Designing a minibinder against a DUF309 protein

The target was a DUF309 domain-containing protein from Verrucomicrobiota, possibly just one domain of it.

Target sequence: MPDPSPHPENAASQPAPSAELPAAYLGFFECFNRGDYFEAHEVLEEHWLDYRSNREGNFFKALIQYAGVFVHLERGRPAPAAGLCRSALRYLTPYRPRFMRLDVDRLCEQIAALLERIESGETPAWFLAREDQPRLALEPPTPTRD

Starting binder sequence: SDEENRRLLRIYRRRLLRIARRLENNSSSEADQRLARFFFRVAARLRAVLRSPGANPERYLRRARRMLGFIRFFEDD

Predicted starting complex, target first:
Amino acid sequence: MPDPSPHPENAASQPAPSAELPAAYLGFFECFNRGDYFEAHEVLEEHWLDYRSNREGNFFKALIQYAGVFVHLERGRPAPAAGLCRSALRYLTPYRPRFMRLDVDRLCEQIAALLERIESGETPAWFLAREDQPRLALEPPTPTRD
Amino acid sequence: SDEENRRLLRIYRRRLLRIARRLENNSSSEADQRLARFFFRVAARLRAVLRSPGANPERYLRRARRMLGFIRFFEDD
Repeated sequence: MPDPSPHPENAASQPAPSAELPAAYLGFFECFNRGDYFEAHEVLEEHWLDYRSNREGNFFKALIQYAGVFVHLERGRPAPAAGLCRSALRYLTPYRPRFMRLDVDRLCEQIAALLERIESGETPAWFLAREDQPRLALEPPTPTRD
Repeated sequence: SDEENRRLLRIYRRRLLRIARRLENNSSSEADQRLARFFFRVAARLRAVLRSPGANPERYLRRARRMLGFIRFFEDD
């Protein structure tokens, strides 16, 4: 069924019209907020491989690592999850307080809190209850209201 | 070559299907069920690519390799 033209969601060989953010970046949040952490990881990694030398490359890497934290936790592997938390925090630091419409300060606080819970030996299953699932929200576009 | 890439893609698709079925049959975890569904969707996409003579298999092959590499890390085999 796929032919070279009609990917209804893939008009984005050009700059993405939806607030000028890459489709893979938006797709990351959709998958992540759905709890599809492996899919979120894969969606953004494919984009990251094309942009890893850009200013935003390490930002994408950190988000990929953050999704990877939950992939490891869901498979009962807290030690690798903790390692990814530490790595993601390091890569996010230059992008504080805000980058690409994401509140990076808040994300860092969330990752640090999660890392502390992992290191205290809390069971990963309760992290993944629906009401405790992490959510990431993009901020409204920068106000350039005139 | 395109023909060699398509041959490798068929191999990787079959491997993803085996992993997906194993995850599906391990019905003890909602996380495993979500991952199985994702791999079934990937396998379906790869089948569509393989059935399309005009599709470029190279990008899909690259993605499949990275995906399987990441899964291998989880398996600790």

Every structure was computed rather than measured, as was every verdict on whether binding rose, fell or stayed put.

In the first round, it seemed that Arg45→Glu + Phe74→Lys in the binder left predicted affinity higher. Position 45, in helix 2, had no lasting contact before or after. Phe74, in helix 3, had rested against the target's Arg75, and lysine gave that up. Elsewhere, the binder's Arg59 and Arg66 gained salt bridges to the target's Glu46, and its Arg34 settled against the target's Gly35. The benefit may therefore have been indirect. This design became the baseline.

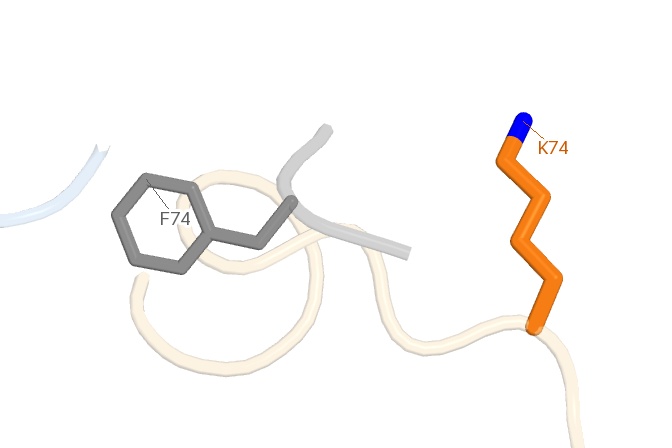
Phe74→Lys, with the old binder laid onto the new pose, the old side chain gray and the new one orange; target residues, blue in the close-ups, are too distant to appear here. Here and below, any dashes link polar atoms that lie close in one sampled model; the description keeps to bonds found in a majority of the models.

Predicted binding with Ala31→Val + Phe39→Ser + Arg66→Asp worsened sharply, and the binder could no longer be placed reliably. Its Ala31 had touched the target's Glu74, its Phe39 the target's Phe38, and its Arg66 had paired with the target's Glu45 and Glu46. An aspartate facing those glutamates should be repelled, though the lost aromatic ring could also have mattered. The baseline stayed.

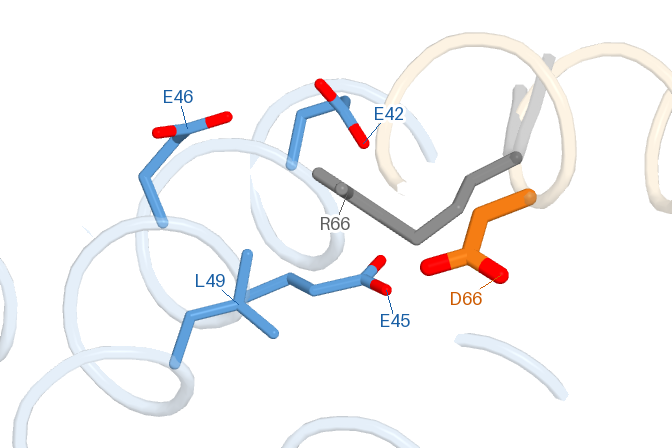
Arg66→Asp beside the target's Glu42, Glu45, Glu46 and Leu49.

Consider Glu30→Leu + Arg66→Gln + Phe70→Tyr, which greatly weakened modelled binding and left the pose uncertain. Glu30 had no regular partner, but Phe70 had nestled among the target's Phe38, His41, Gly68, Val71 and His72. A hydroxyl might fit poorly in so enclosed a spot, while glutamine at 66 lacked the charge for salt bridges. Either could explain the loss, and the variant was dropped.

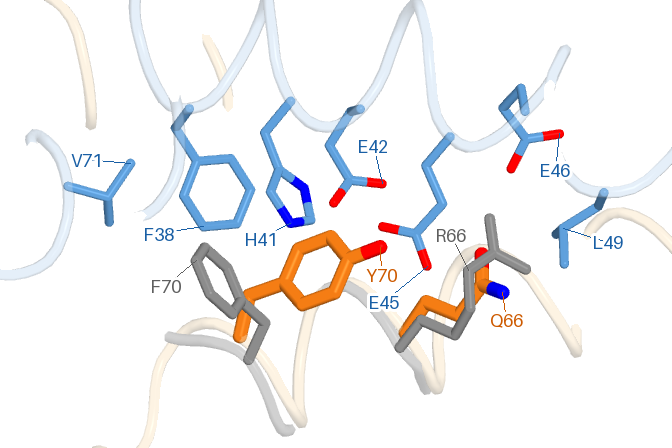
Phe70→Tyr and Arg66→Gln laid onto the earlier pose, with target residues including Phe38, His41, Glu45, Glu46 and Val71.

It appeared that Arg62→Asp + Arg63→Leu left computed affinity far lower, again without a trustworthy pose. Arg62 had made no persistent contact, whereas Arg63 had leaned on the target's Glu46. Stripping positive charge from helix 3 probably suited this acidic stretch of the target badly. Neither mutation was kept.

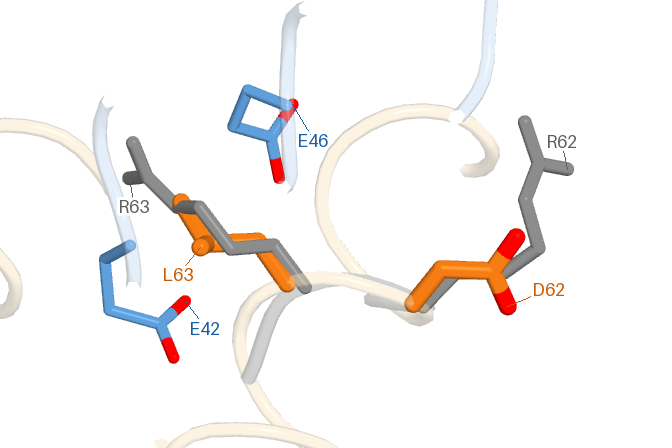
Arg63→Leu and Arg62→Asp laid onto the earlier pose, near the target's Glu42 and Glu46.

Binding with Phe73→Ser + Lys74→Ile was predicted to improve greatly. Phe73 had been lying against the target's Arg75, and the small serine only grazed the target's His72 and Arg77. But where Lys74 had found no partner, isoleucine packed against the target's Phe38, Val71, His72 and Arg75. A branched hydrophobic side chain plausibly suited that largely nonpolar patch, perhaps helped by a smaller neighbour. The binder's Arg66 lost its hold on the target's Glu45, and Met67 its contact with the target's Phe38, yet this became the new baseline.

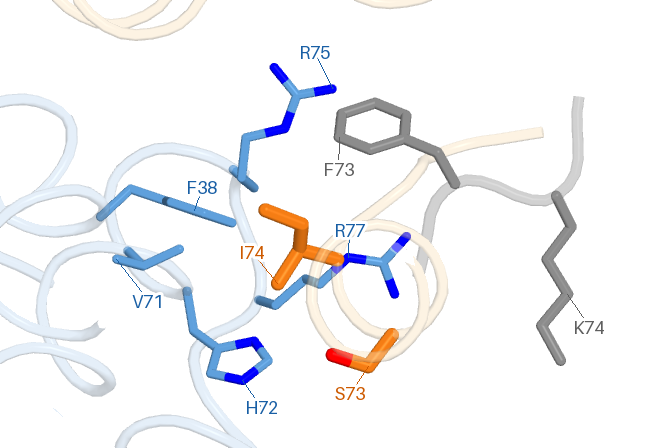
Lys74→Ile and Phe73→Ser, with the old binder laid onto the new pose, beside the target's Phe38, Val71, His72, Arg75 and Arg77.

Next came Val42→Leu + Met67→Arg, which cut expected binding severely and gave no dependable complex. Val42, in helix 2, had not engaged the target, while Met67 had packed against the target's Glu42. Arginine might look like a natural partner for glutamate, but this position also lay near the target's Phe38, where a charge may have been unwelcome. The baseline was unchanged.

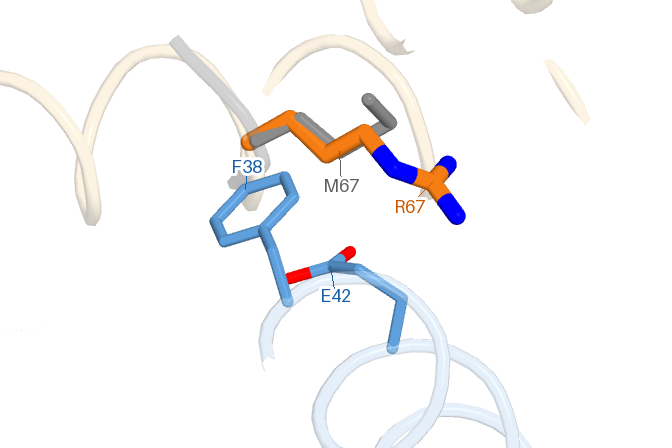
Met67→Arg near the target's Phe38 and Glu42.

It seemed that Val42→Leu + Glu75→Leu left predicted affinity much lower. Position 42 still made no sustained contact. In the binder's tail, Glu75 had brushed the target's Arg77, and leucine brushed the target's Arg75 instead. Salt bridges even formed from the binder's Arg66 and Asp77 to the target's Glu45 and Arg77, respectively, so the contacts did not explain the drop. The pair was discarded.

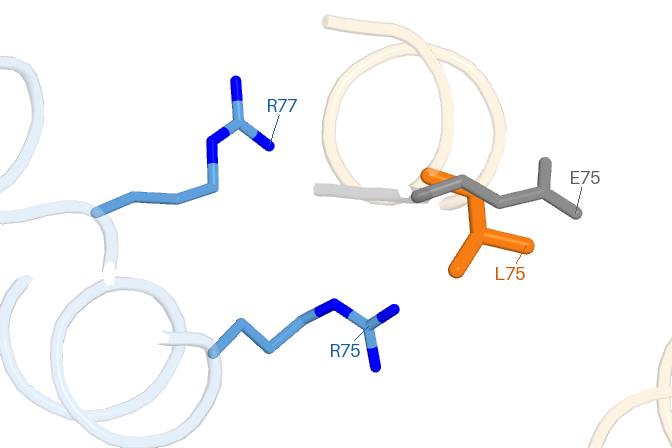
Glu75→Leu beside the target's Arg75 and Arg77.

Modelled binding with Arg34→His + Arg59→Tyr fell steeply. The binder's Arg34 had formed salt bridges with the target's Asp36 and Glu74 and a hydrogen bond to the backbone of its Gly35. Histidine kept the backbone bond and hydrogen-bonded to Asp36, but lost the bridges. Tyrosine at 59 likewise traded a salt bridge with the target's Glu46 for a hydrogen bond and packing. Although the binder's Arg63 picked up a bridge to Glu46, neutral groups were apparently poor substitutes for charges at one or both sites. The baseline stood.

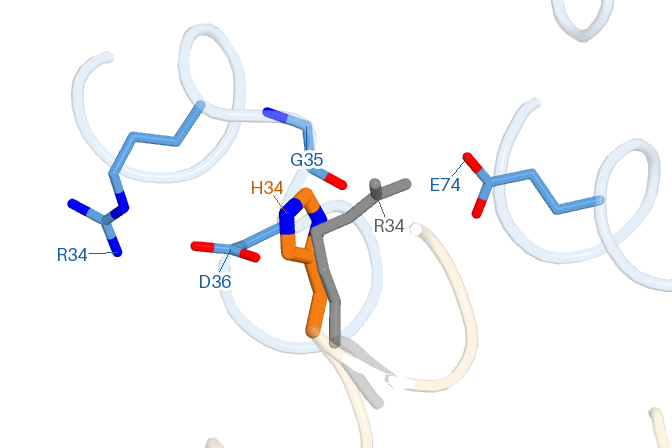
The binder's Arg34→His among the target's Arg34, Gly35, Asp36 and Glu74.

Take Ala31→Arg + Arg59→His, which was predicted to weaken binding drastically, with no convincing placement of the binder. Ala31 had sat against the target's Glu74, and a long arginine there may have been crowded or repelled by the target's nearby Arg75. Histidine at 59 was also unlikely to preserve the salt bridge to the target's Glu46. Both were left behind.

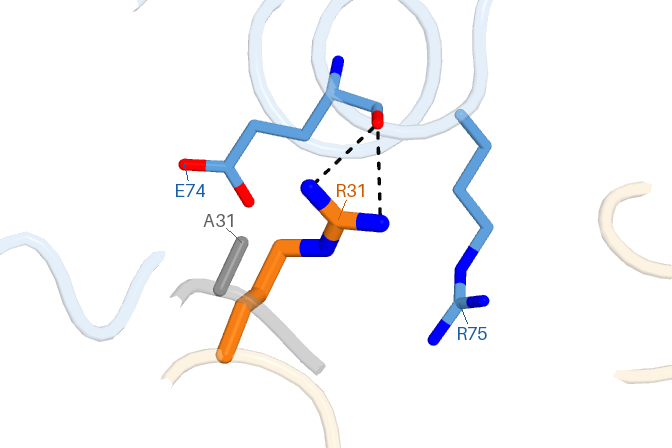
Ala31→Arg next to the target's Glu74 and Arg75.

It appeared that Arg62→Asp + Arg63→Leu + Glu75→Leu left computed affinity far below the baseline. Asp62 skimmed the target's Leu49. Leu63 packed against the target's Glu46 and Leu49, where arginine had only glanced off Glu46, and Leu75 lay against the target's Arg75. The binder's Met67 and Ile74 gained contacts too. This extra contact did not account for the result, but lost charge complementarity might. The variant was set aside.

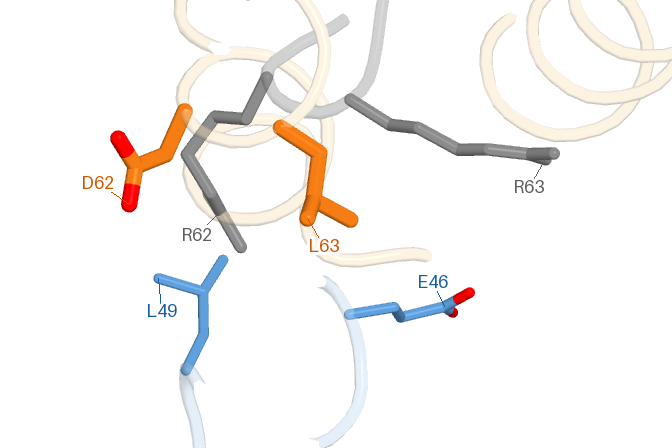
Arg63→Leu and Arg62→Asp beside the target's Glu46 and Leu49.

Predicted binding with Phe39→Arg + Ile74→Glu deteriorated badly, and the pose became unreliable. Both original side chains had packed against the target's Phe38, with Ile74 also reaching its Val71, His72 and Arg75. Putting charges in their place presumably broke up the hydrophobic centre of the interface. The baseline remained.

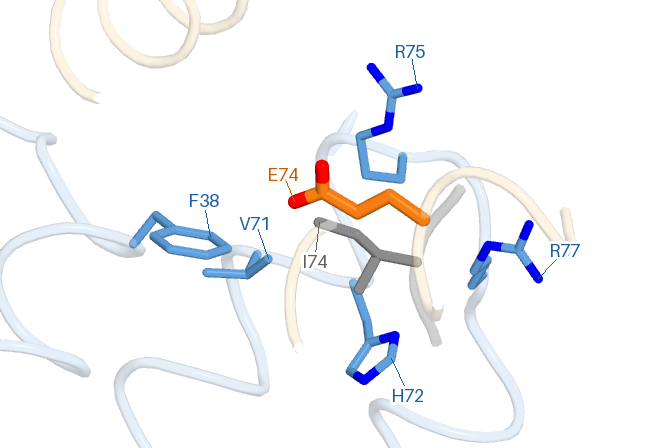
Ile74→Glu laid onto the earlier pose, among the target's Phe38, Val71, His72, Arg75 and Arg77.

Consider Ala31→Val + Tyr60→Ala + Arg62→Asp, which improved modelled binding. Valine kept alanine's contact with the target's Glu74, perhaps filling the space a little better. Positions 60 and 62 had no lasting target contact either way, while the binder's Arg66 regained its salt bridge to the target's Glu45. No single mutation could take the credit, but Val31 and Asp62 were evidently tolerable, which pointed suspicion at their companions in earlier rounds. All three entered the baseline.

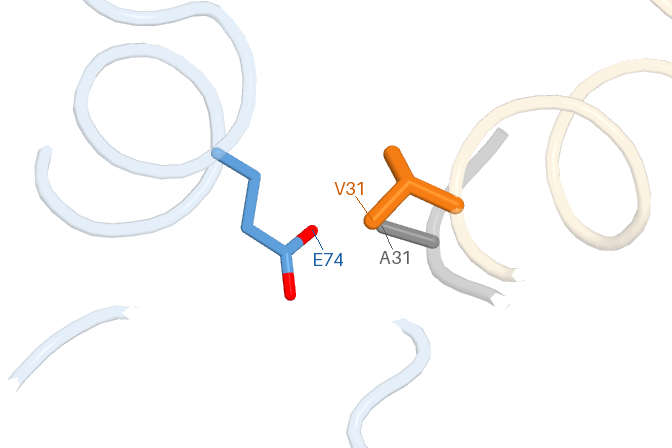
Ala31→Val against the target's Glu74.

It seemed that Arg63→Leu + Met67→Arg + Glu75→Leu left predicted affinity much lower. Leu63 and Leu75 again packed against the target's Glu46 and Leu49 and its Arg75, respectively. Arg67 made salt bridges to the target's Glu42 and Glu46, but gave up methionine's packing on the target's Phe38. Meanwhile the binder's Arg66 lost the target's Glu45 and moved near its Trp48 and like-charged Arg52, which paired with the binder's Asp62. The new bridges apparently could not pay for this rearrangement, and nothing was carried forward.

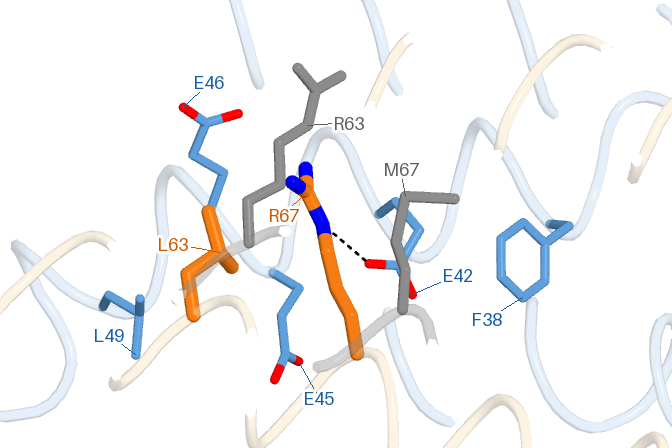
Met67→Arg and Arg63→Leu with the target's Phe38, Glu42, Glu45, Glu46 and Leu49.

Expected binding with Val42→Leu + Asp76→Gly dropped heavily, leaving the binder's position in doubt. Val42 had no regular target partner, and Asp76 only lightly touched the target's Arg77, so contacts explained little. Leucine at 42 had featured in other large losses and may have disturbed the binder's own packing, though glycine also removed a negative charge near the target's arginines. The baseline was retained.

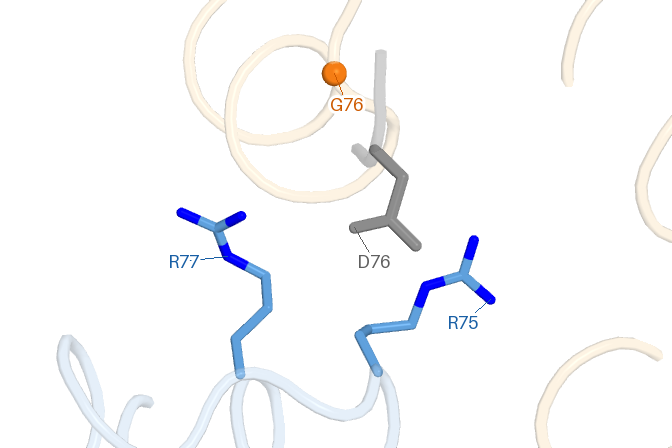
Asp76→Gly laid onto the earlier pose, near the target's Arg75 and Arg77.

Then came Glu30→Pro + Asn56→Asp, which left computed binding about where it was. Neither position held a lasting target contact before or after. Position 30 lay near the start of helix 2, where proline is often tolerated, and 56 lay in a loop. With no clear gain, the baseline stayed.

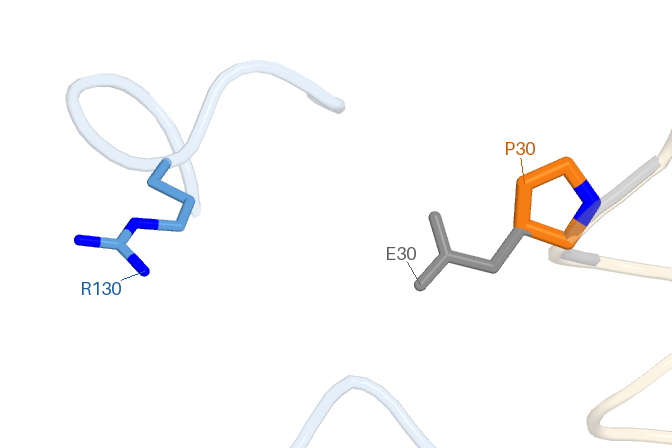
Glu30→Pro with the target's Arg130.

It appeared that Arg63→Leu + Met67→Arg left predicted affinity far lower, with no credible pose. Arg63 had made only slight contact with the target's Glu46, and Met67 had packed against the target's Phe38 and Glu42. The loss thus occurred without Glu75→Leu, although the two mutations could not be separated from each other. They were not adopted.

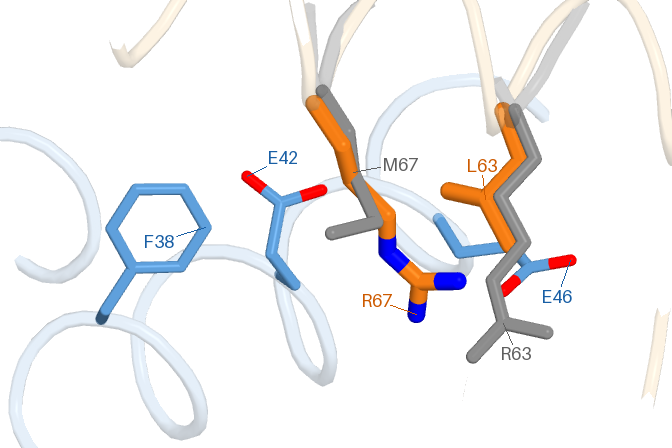
Met67→Arg and Arg63→Leu laid onto the earlier pose, near the target's Phe38, Glu42 and Glu46.

The best design overall came from the twelfth round and differed from the start by Ala31→Val + Arg45→Glu + Tyr60→Ala + Arg62→Asp + Phe73→Ser + Phe74→Ile. It was predicted to bind far better, with a confidently modelled interface.

Final binder sequence: SDEENRRLLRIYRRRLLRIARRLENNSSSEVDQRLARFFFRVAAELRAVLRSPGANPERALDRARRMLGFIRSIEDD

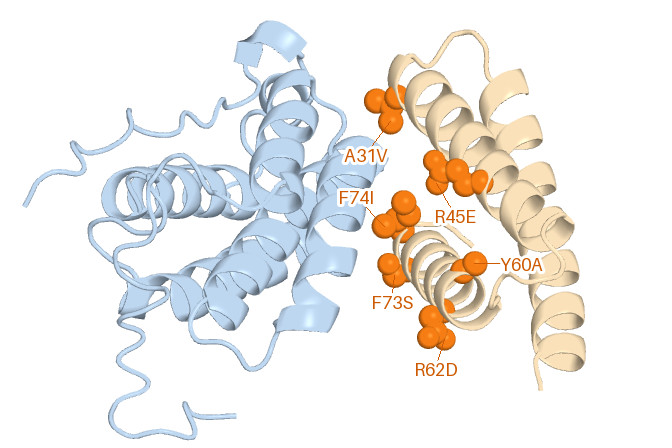
The final complex, with the target pale blue, the binder pale orange and the side chains that differ from the start as orange spheres.

For this target, the predictions favored a hydrophobic centre around its Phe38, supplied by the binder's Leu35, Phe38, Phe39, Met67, Phe70, Ile71 and Ile74. The largest gain came with isoleucine at 74 alongside serine at 73, whose backbone hydrogen-bonded to the target's Arg77. A compact valine at binder position 31 sat well against the target's Glu74.

Around that centre they favored matched charges. The binder's Arg34 paired with the target's Asp36 and Glu74, Arg41 with its Glu39, Arg59 with its Glu46 and Asp50, Arg66 with its Glu45, and Asp32 with its Arg75. Positions 32, 35, 38, 41 and 71 were never varied, so their case rested on contacts alone.

The predictions argued against replacing the binder's arginines at 34, 59, 63 or 66, against polar or charged replacements at 39, 67 or 70, and against arginine at 31, glutamate at 74 or leucine at 42 or 75. Each of those was tried only alongside other mutations, so the blame remained an inference.